The starting design was a nanobody of 118 residues, and it had no well-defined place on its target, a helix-hairpin-helix domain-containing protein from Paraglaciecola. Every structure and binding change described here was computed, not measured.

The target sequence: MMNKYTVAFLFSLSSLLFLPSFLHAAPVKNEASQVKTVKVNINTAHLEELILLPGIGAKKAQSIIEYRTKNGKFKSLNELTEVKGIGSKMLQKLEGRIKLN

The starting nanobody: QVQLVETGGGLVQAGGSLRLSCATSGFTISKNILGWYRQAPGKERELVASIFLSGRRNYADSVKGRFTISRDNAKNTISLEMNSLKPDDTAVYYCNIVPVRFGPPKNWGQGTQVTVSS

The two are predicted to dock like this:
């Protein structure tokens, strides 16, 4: 045994836990499920903007434009159900994706 | 194979300008709706600018009037001119297609960091 000096000093100095970079790039969540898009204004949007809506292809997008041209601007989102091919189930899919103004 | 390479980010003071560029390969940019997205720390990735096949452009309200998207079909590049930058514009910026059906694109580049100091 090396030392006759009997007192073992145990200094546990945990004061400087340096976490330099632990903050870390913000966690990039699953990209496929967490992308915010721009809402589509159904009263002013062009055909190519309307086709970005879920369930709205070229034919339904054209029907939206024809409806608002003939009947004037939509006054509520529920009025979309007056457009051929857009029922309440489709309107439910569009919630959060569309606006009037 | 689709590849997207974003460049042009950096550190800039508030009120400054940057121009981002995106080199694309593996798809035909003239046949797709194209966009710039950004992701700030702790936030969802968000679409901030798009350019349609017709050349029409659309912007998130937070950047309208300050950002301009463009494309060069011959060079297979997409650009974002950013003016009057604010600290809230600090994010990693990404280019991609804007899918016709709702849903985010699945293939992403590394992005380019934009940091706006006050």
């Amino acid at each position: 045994m090396m030392n006759k000096y009997t007192v073992a000093f145990l200094f546990s100095l945990s004061s400087l836990l340096f976490l330099p970079s632990f903050l870390h790039a913000a966690p990039v969540k699953n990209e496929a499920s967490q992308v915010k898009t721009v809402k589509v204004n159904i009263n002013t949007a062009h055909l190519e903007e309307l086709i970005l809506l879920p369930g709205i292809g070229a034919k339904k997008a054209q029907s939206i434009i024809e409806y608002r041209t003939k009947n004037g601007k939509f006054k509520s989102l529920n009025e979309l159900t007056e457009v051929k091919g857009i029922g309440s189930k489709m309107l439910q899919k569009l919630e959060g994706r569309i606006k009037l103004n | 194979q689709v590849q997207l390479v974003e460049t042009g980010g950096g550190l800039v003071q508030a009120g400054g300008s940057l121009r981002l560029s995106c080199a694309t390969s593996g798809f035909t940019i003239s046949k797709n709706i194209l966009g710039w997205y950004r992701q700030a720390p702790g936030k969802e990735r968000e679409l901030v600018a798009s350019i349609f096949l017709s050349g029409r452009r659309n912007y998130a309200d937070s950047v309208k009037g300050r950002f301009t998207i463009s494309r060069d079909n011959a060079k297979n590049t997409i650009s974002l001119e950013m003016n009057s930058l604010k600290p809230d514009d600090t994010a990693v910026y990404y280019c991609n297609i804007v899918p016709v059906r709702f849903g985010p694109p699945k293939n992403w580049g590394q992005g380019t960091q934009v940091t706006v100091s006050s």

Residues are numbered sequentially along each chain, with no antibody numbering scheme.

We began with L53I in the binder's CDR2, where Leu53 had no reliable contacts to report. This variant's predicted affinity seemed about the same as that of the starting design. The binder remained unsettled, and Leu53 stayed.

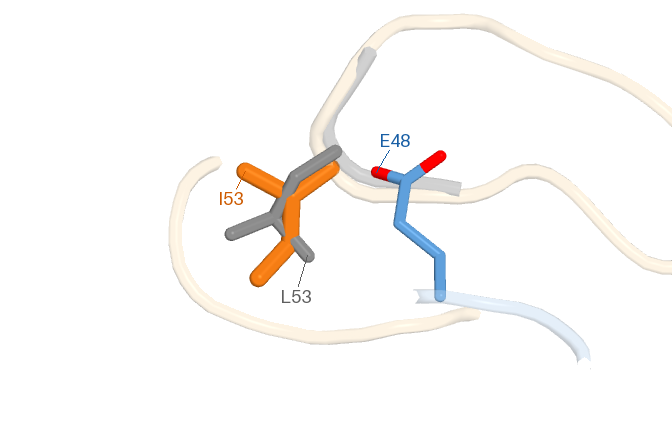
L53I near target Glu48, with the old binder overlaid on the new pose, the old side chain in gray, the new one in orange and target residues in blue. Dashes in these pictures mark polar contacts in a single prediction; the text counts only contacts that most of the models share.

I33M changed Ile33 in CDR1, likewise without a known partner. In predicted binding, it underperformed the starting design. No clear pose emerged, so there were no contacts to explain the drop.

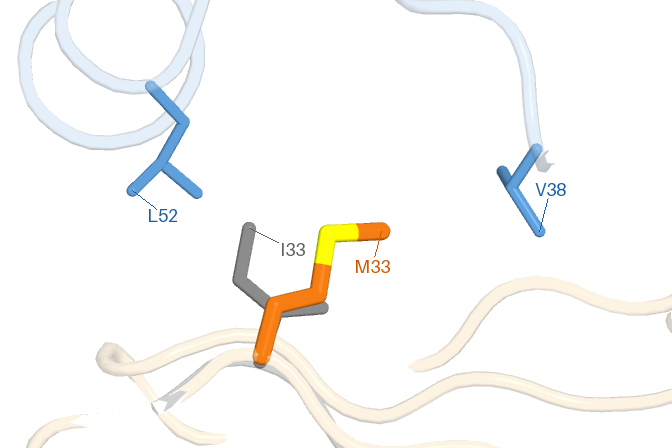
I33M with target Val38 and Leu52, the old binder overlaid on the new pose.

F52A removed the ring of CDR2's Phe52, whose contacts were also undefined. This variant was expected to bind less tightly than the starting design. Its placement stayed uncertain, though the loss suggested that the ring had some use.

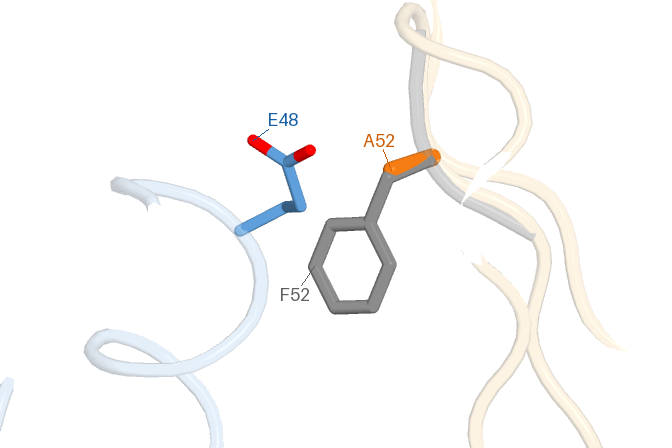
F52A with target Glu48, the old binder overlaid on the new pose.

R56Q took the positive charge from Arg56, another CDR2 residue with no established partner. Predicted binding was reduced, tentatively. Without a dependable pose, we could only suspect that arginine's charge or reach mattered.

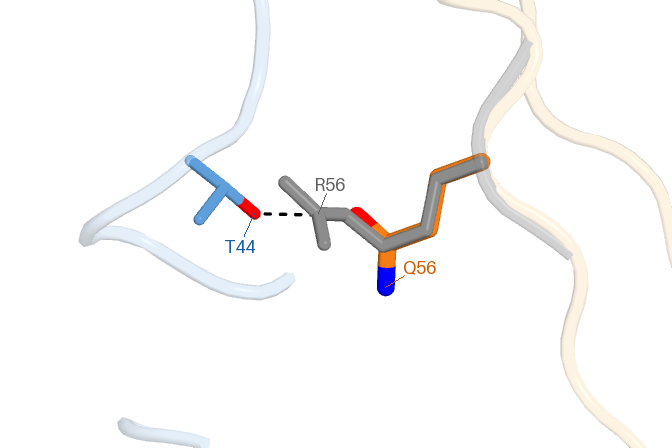
R56Q with target Thr44, the old binder overlaid on the new pose.

I33V returned to the still unplaced Ile33 and shortened it by a carbon. This binder was predicted to bind more strongly than the start, and it became the best design so far. It now had a defined pose, with Val33 just grazing target Leu52. Since the longer methionine had done worse, a compact side chain may have let the neighboring loops settle against the target.

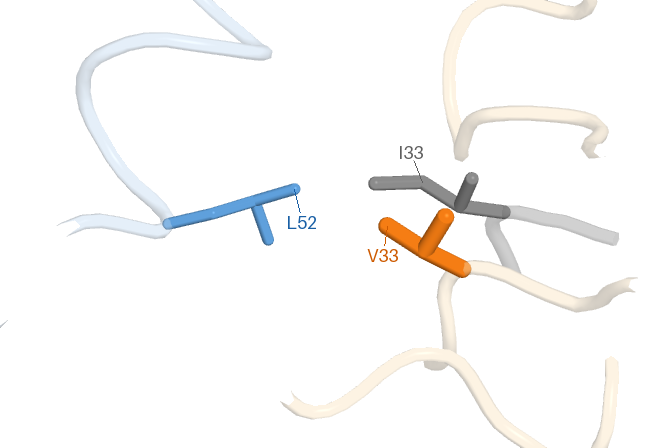
I33V with target Leu52.

From that design came P104W, replacing a CDR3 proline that rested against target Val35. Predicted affinity decreased relative to the best design so far. The tryptophan reached target Val35 and Thr37, but the binder moved. Its Leu47 gained a backbone hydrogen bond with target Lys36 while leaving Val38, its Arg45 left Val35, and its Val100 lost a backbone bond to Arg97. The bulky ring probably disturbed more than it added.

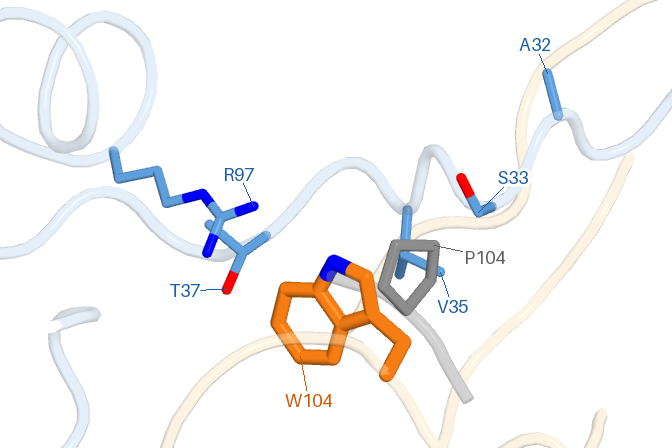
P104W with target Ala32, Ser33, Val35, Thr37 and Arg97.

S54D altered CDR2's Ser54, which hydrogen-bonded to target Glu48. The variant's predicted affinity appeared far lower than that of the best design so far. The defined pose disappeared. Aspartate would remove a hydrogen-bond donor and set one negative charge beside another, a likely cause.

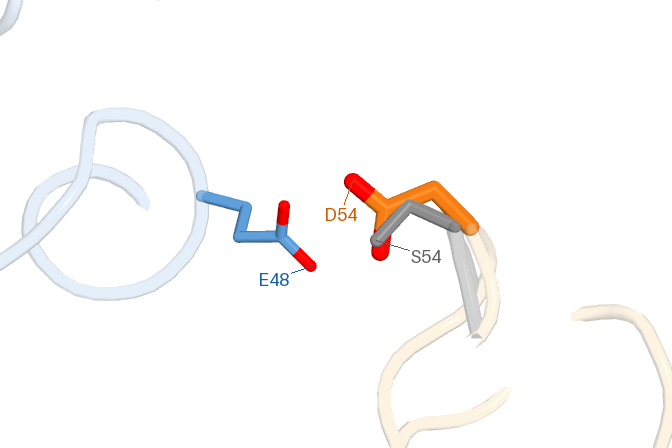
S54D with target Glu48, the variant overlaid on the earlier pose.

V100R replaced a CDR3 valine that lay against target Val38 and Leu52 and bonded through its backbone to Arg97. In modelled binding, it underperformed the best design so far. The arginine hydrogen-bonded to the backbone of target Ile51, and the pose shifted. Binder Leu47 gained a backbone bond with target Lys36 and Phe102 met Arg97, but binder Arg45 left Val35 and Arg101 lost its bond to Ile56. A long, charged side chain apparently suited this hydrophobic patch less well than valine.

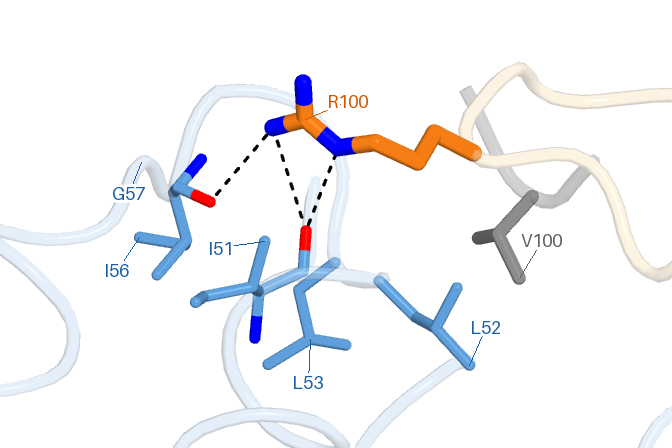
V100R with target Ile51, Leu52, Leu53, Ile56 and Gly57, the old binder overlaid on the new pose.

R56T revisited binder Arg56, now seen hydrogen-bonding to target His46 and lying against His46 and Glu48. This variant was expected to bind far less tightly than the best design so far. It had no settled placement. Threonine, like glutamine earlier, is shorter and neutral, which suggested that this acidic region favored a long, positive side chain.

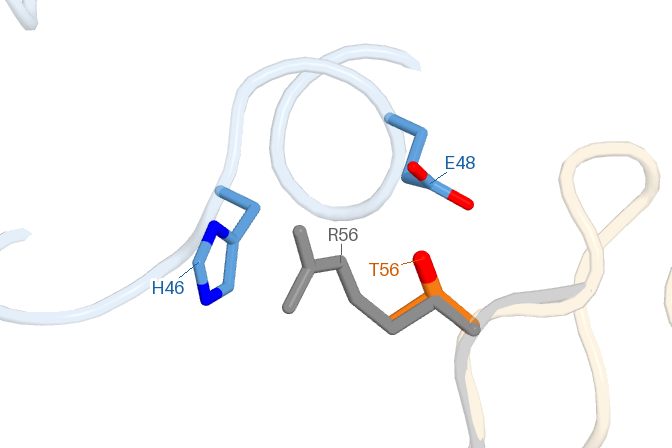
R56T with target His46 and Glu48, the variant overlaid on the earlier pose.

R101F changed CDR3's Arg101, whose side chain hydrogen-bonded to the backbone of target Ile51, Leu53 and Ile56. The residue also touched target Pro54 and used its own backbone to bond with Leu52 and Arg97. Predicted binding was sharply reduced. The pose dissolved, plausibly because a phenyl ring cannot donate hydrogen bonds to backbone carbonyls as arginine does.

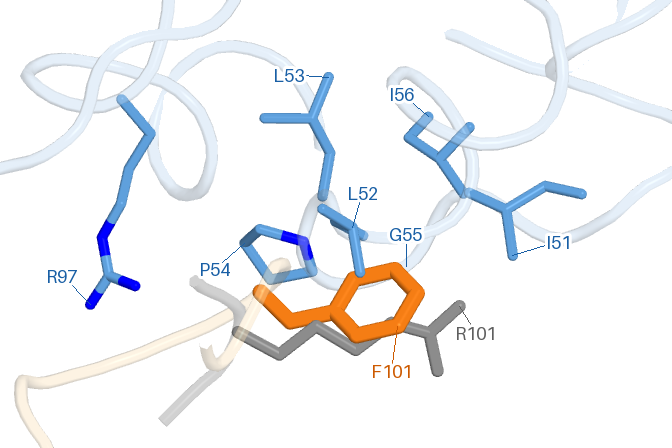
R101F with the target stretch from Ile51 to Ile56 and Arg97, the variant overlaid on the earlier pose.

F52N replaced binder Phe52, which by then lay across target Glu48, Glu49 and Leu52. This binder was predicted to bind far more weakly than the best design so far. It could no longer be placed reliably. Alanine had also done worse, so the position probably needed a broad hydrophobic face to cover the leucine and the glutamates' carbon chains.

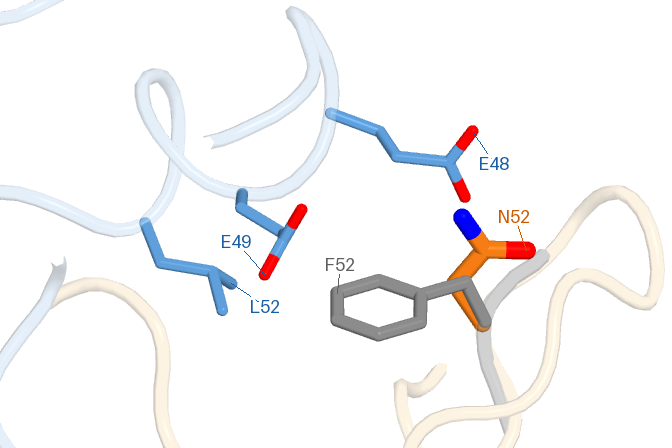
F52N with target Glu48, Glu49 and Leu52, the variant overlaid on the earlier pose.

L53E put a charge at binder Leu53, which only brushed target Glu48. Predicted affinity increased, and this replacement joined I33V in the best design so far. Glu53 still hardly met Glu48, but the pose shifted. Binder Phe102 came to rest on target Val38, Val40 and Leu52, while Arg56 stopped packing against Glu48 and Val100 lost its contacts with Leu52 and Arg97. The local contacts did not explain the gain. Given isoleucine's neutral result, perhaps this peripheral position simply preferred a polar side chain.

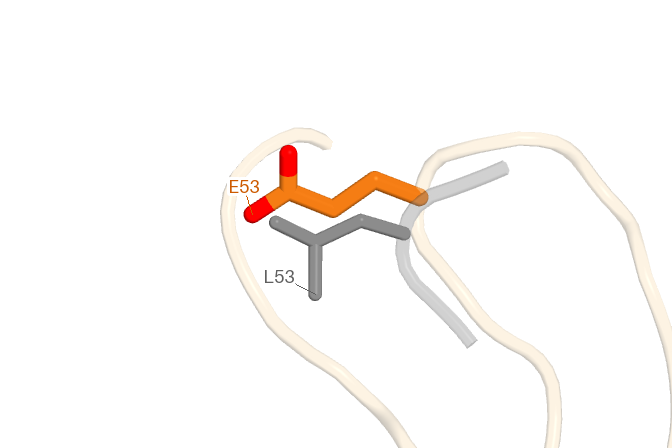
L53E, with no target residue close enough to be drawn.

F102G then stripped the ring from CDR3's Phe102, the one lying on target Val38, Val40 and Leu52. The variant's predicted affinity seemed higher than that of the best design so far, and the replacement was carried forward. Gly102 made a backbone hydrogen bond with target Leu52, while binder Arg101 gave up its own bond to that residue and its contact with Pro54. Binder Arg45 lost a backbone bond with target Gln34, but Leu47 gained one with Lys36, Arg56 met Glu49, and Val98 met Leu52. Glycine's flexibility likely let the loop bring its backbone closer to the target.

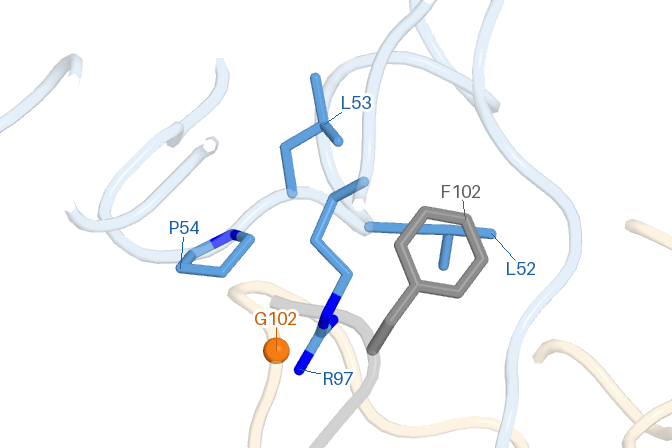
F102G with target Leu52, Leu53, Pro54 and Arg97, the old binder overlaid on the new pose.

G102S added a small side chain to that glycine, whose backbone bonded with target Leu52. In predicted binding, it fell far short of the best design so far. Ser102 kept no consistent contact, binder Arg101 lost its backbone bond with target Ile51, and Pro105 left Val35. This arrangement of the loop may have required backbone angles or a close approach available only to glycine.

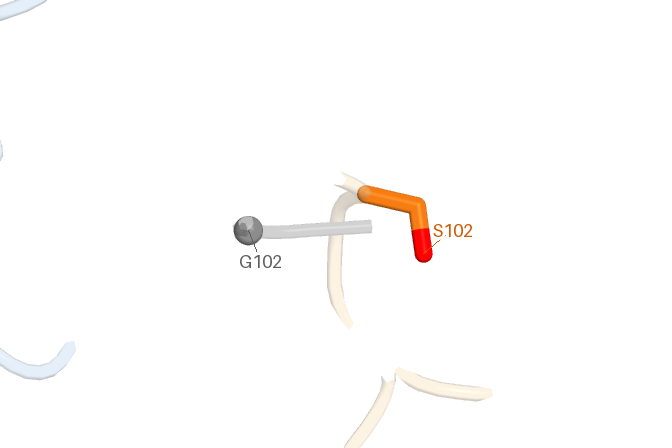
G102S, the old binder overlaid on the new pose, with no target residue close enough to be drawn.

N58T altered CDR2's Asn58, which hydrogen-bonded to target Glu49. This variant was expected to bind about as well as the best design so far, which stayed unchanged. Threonine leaned against Glu49 without the hydrogen bond, suggesting that the bond was dispensable.

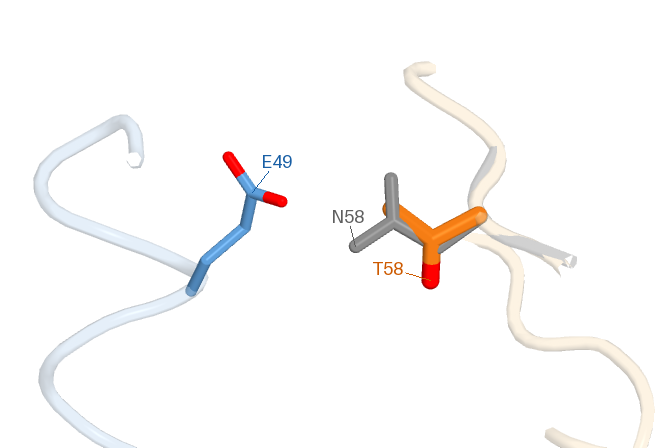
N58T with target Glu49.

P105L replaced CDR3's Pro105, which sat against target Val35. Predicted binding was greatly reduced. The binder lost its defined position. Leucine is hydrophobic too, so proline's compact shape or its restraint on the backbone was probably what counted.

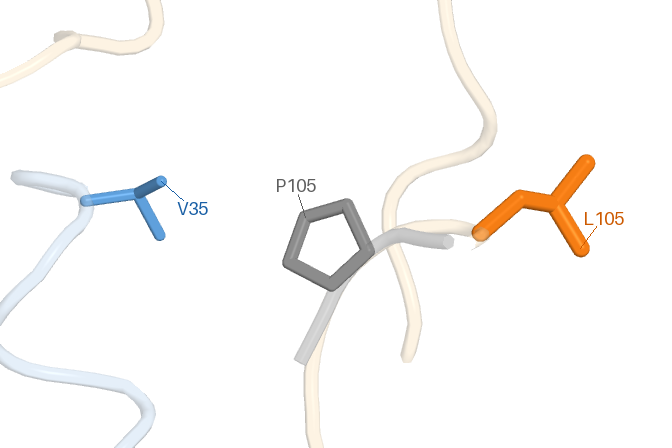
P105L with target Val35, the variant overlaid on the earlier pose.

P99D changed CDR3's Pro99, which made only glancing contact with target Leu52. This binder was predicted to bind far more weakly than the best design so far. No dependable pose remained. So slight a contact hardly explained the loss, but the proline may have shaped the loop, and a charge beside the leucine may have been costly.

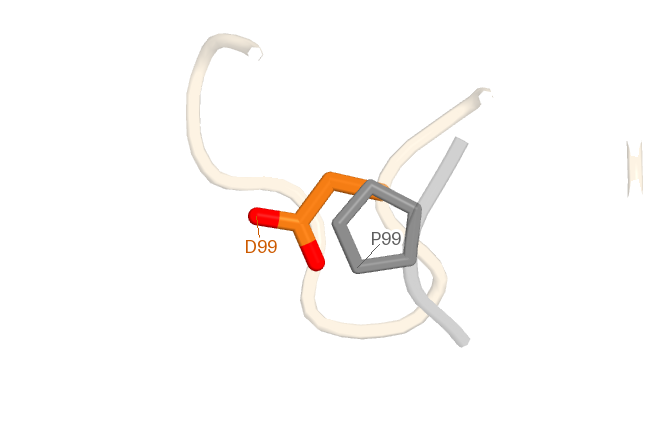
P99D, with no target residue close enough to be drawn.

The best design overall carried I33V, L53E and F102G. It had a well-defined modelled interface and was predicted to bind far better than the start.

Its sequence: QVQLVETGGGLVQAGGSLRLSCATSGFTISKNVLGWYRQAPGKERELVASIFESGRRNYADSVKGRFTISRDNAKNTISLEMNSLKPDDTAVYYCNIVPVRGGPPKNWGQGTQVTVSS

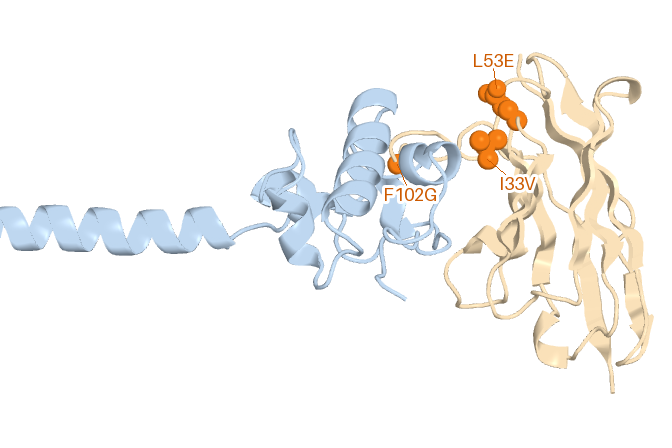
The final complex, with the target in pale blue, the binder in pale orange and the side chains that differ from the start as orange spheres.

So what did this target want from a binder? At its helical Glu48 and Glu49 and nearby His46, the predictions favored hydrogen-bond donors and positive charge. Binder Ser54 bonded to Glu48, and Arg56 finished with a salt bridge to Glu48 and a hydrogen bond to His46. The aromatic Phe52 covered both glutamates and target Leu52, while position 58 accepted asparagine or threonine.

Around target Ile51 and Leu52, the predictions favored a closely fitting CDR3, with small hydrophobic side chains at binder Val98 and Val100, and backbone hydrogen bonds from Arg101 and Gly102. Target Val35, Lys36 and Val38 were met by the binder's framework, Glu44 through Leu47, through packing and backbone pairing, although those framework positions were never varied. Binder Pro105 also covered Val35. At the margins, a compact valine at binder position 33 and glutamate at 53 were preferred.

The predictions argued against an acid at binder position 54, against giving up Phe52, Arg56 or Arg101, and against a long, charged residue at 100. They also disfavored every replacement tried for Pro99, Pro104, Pro105 and Gly102, which suggested that preserving the shape of CDR3 mattered more than adding bulk to it.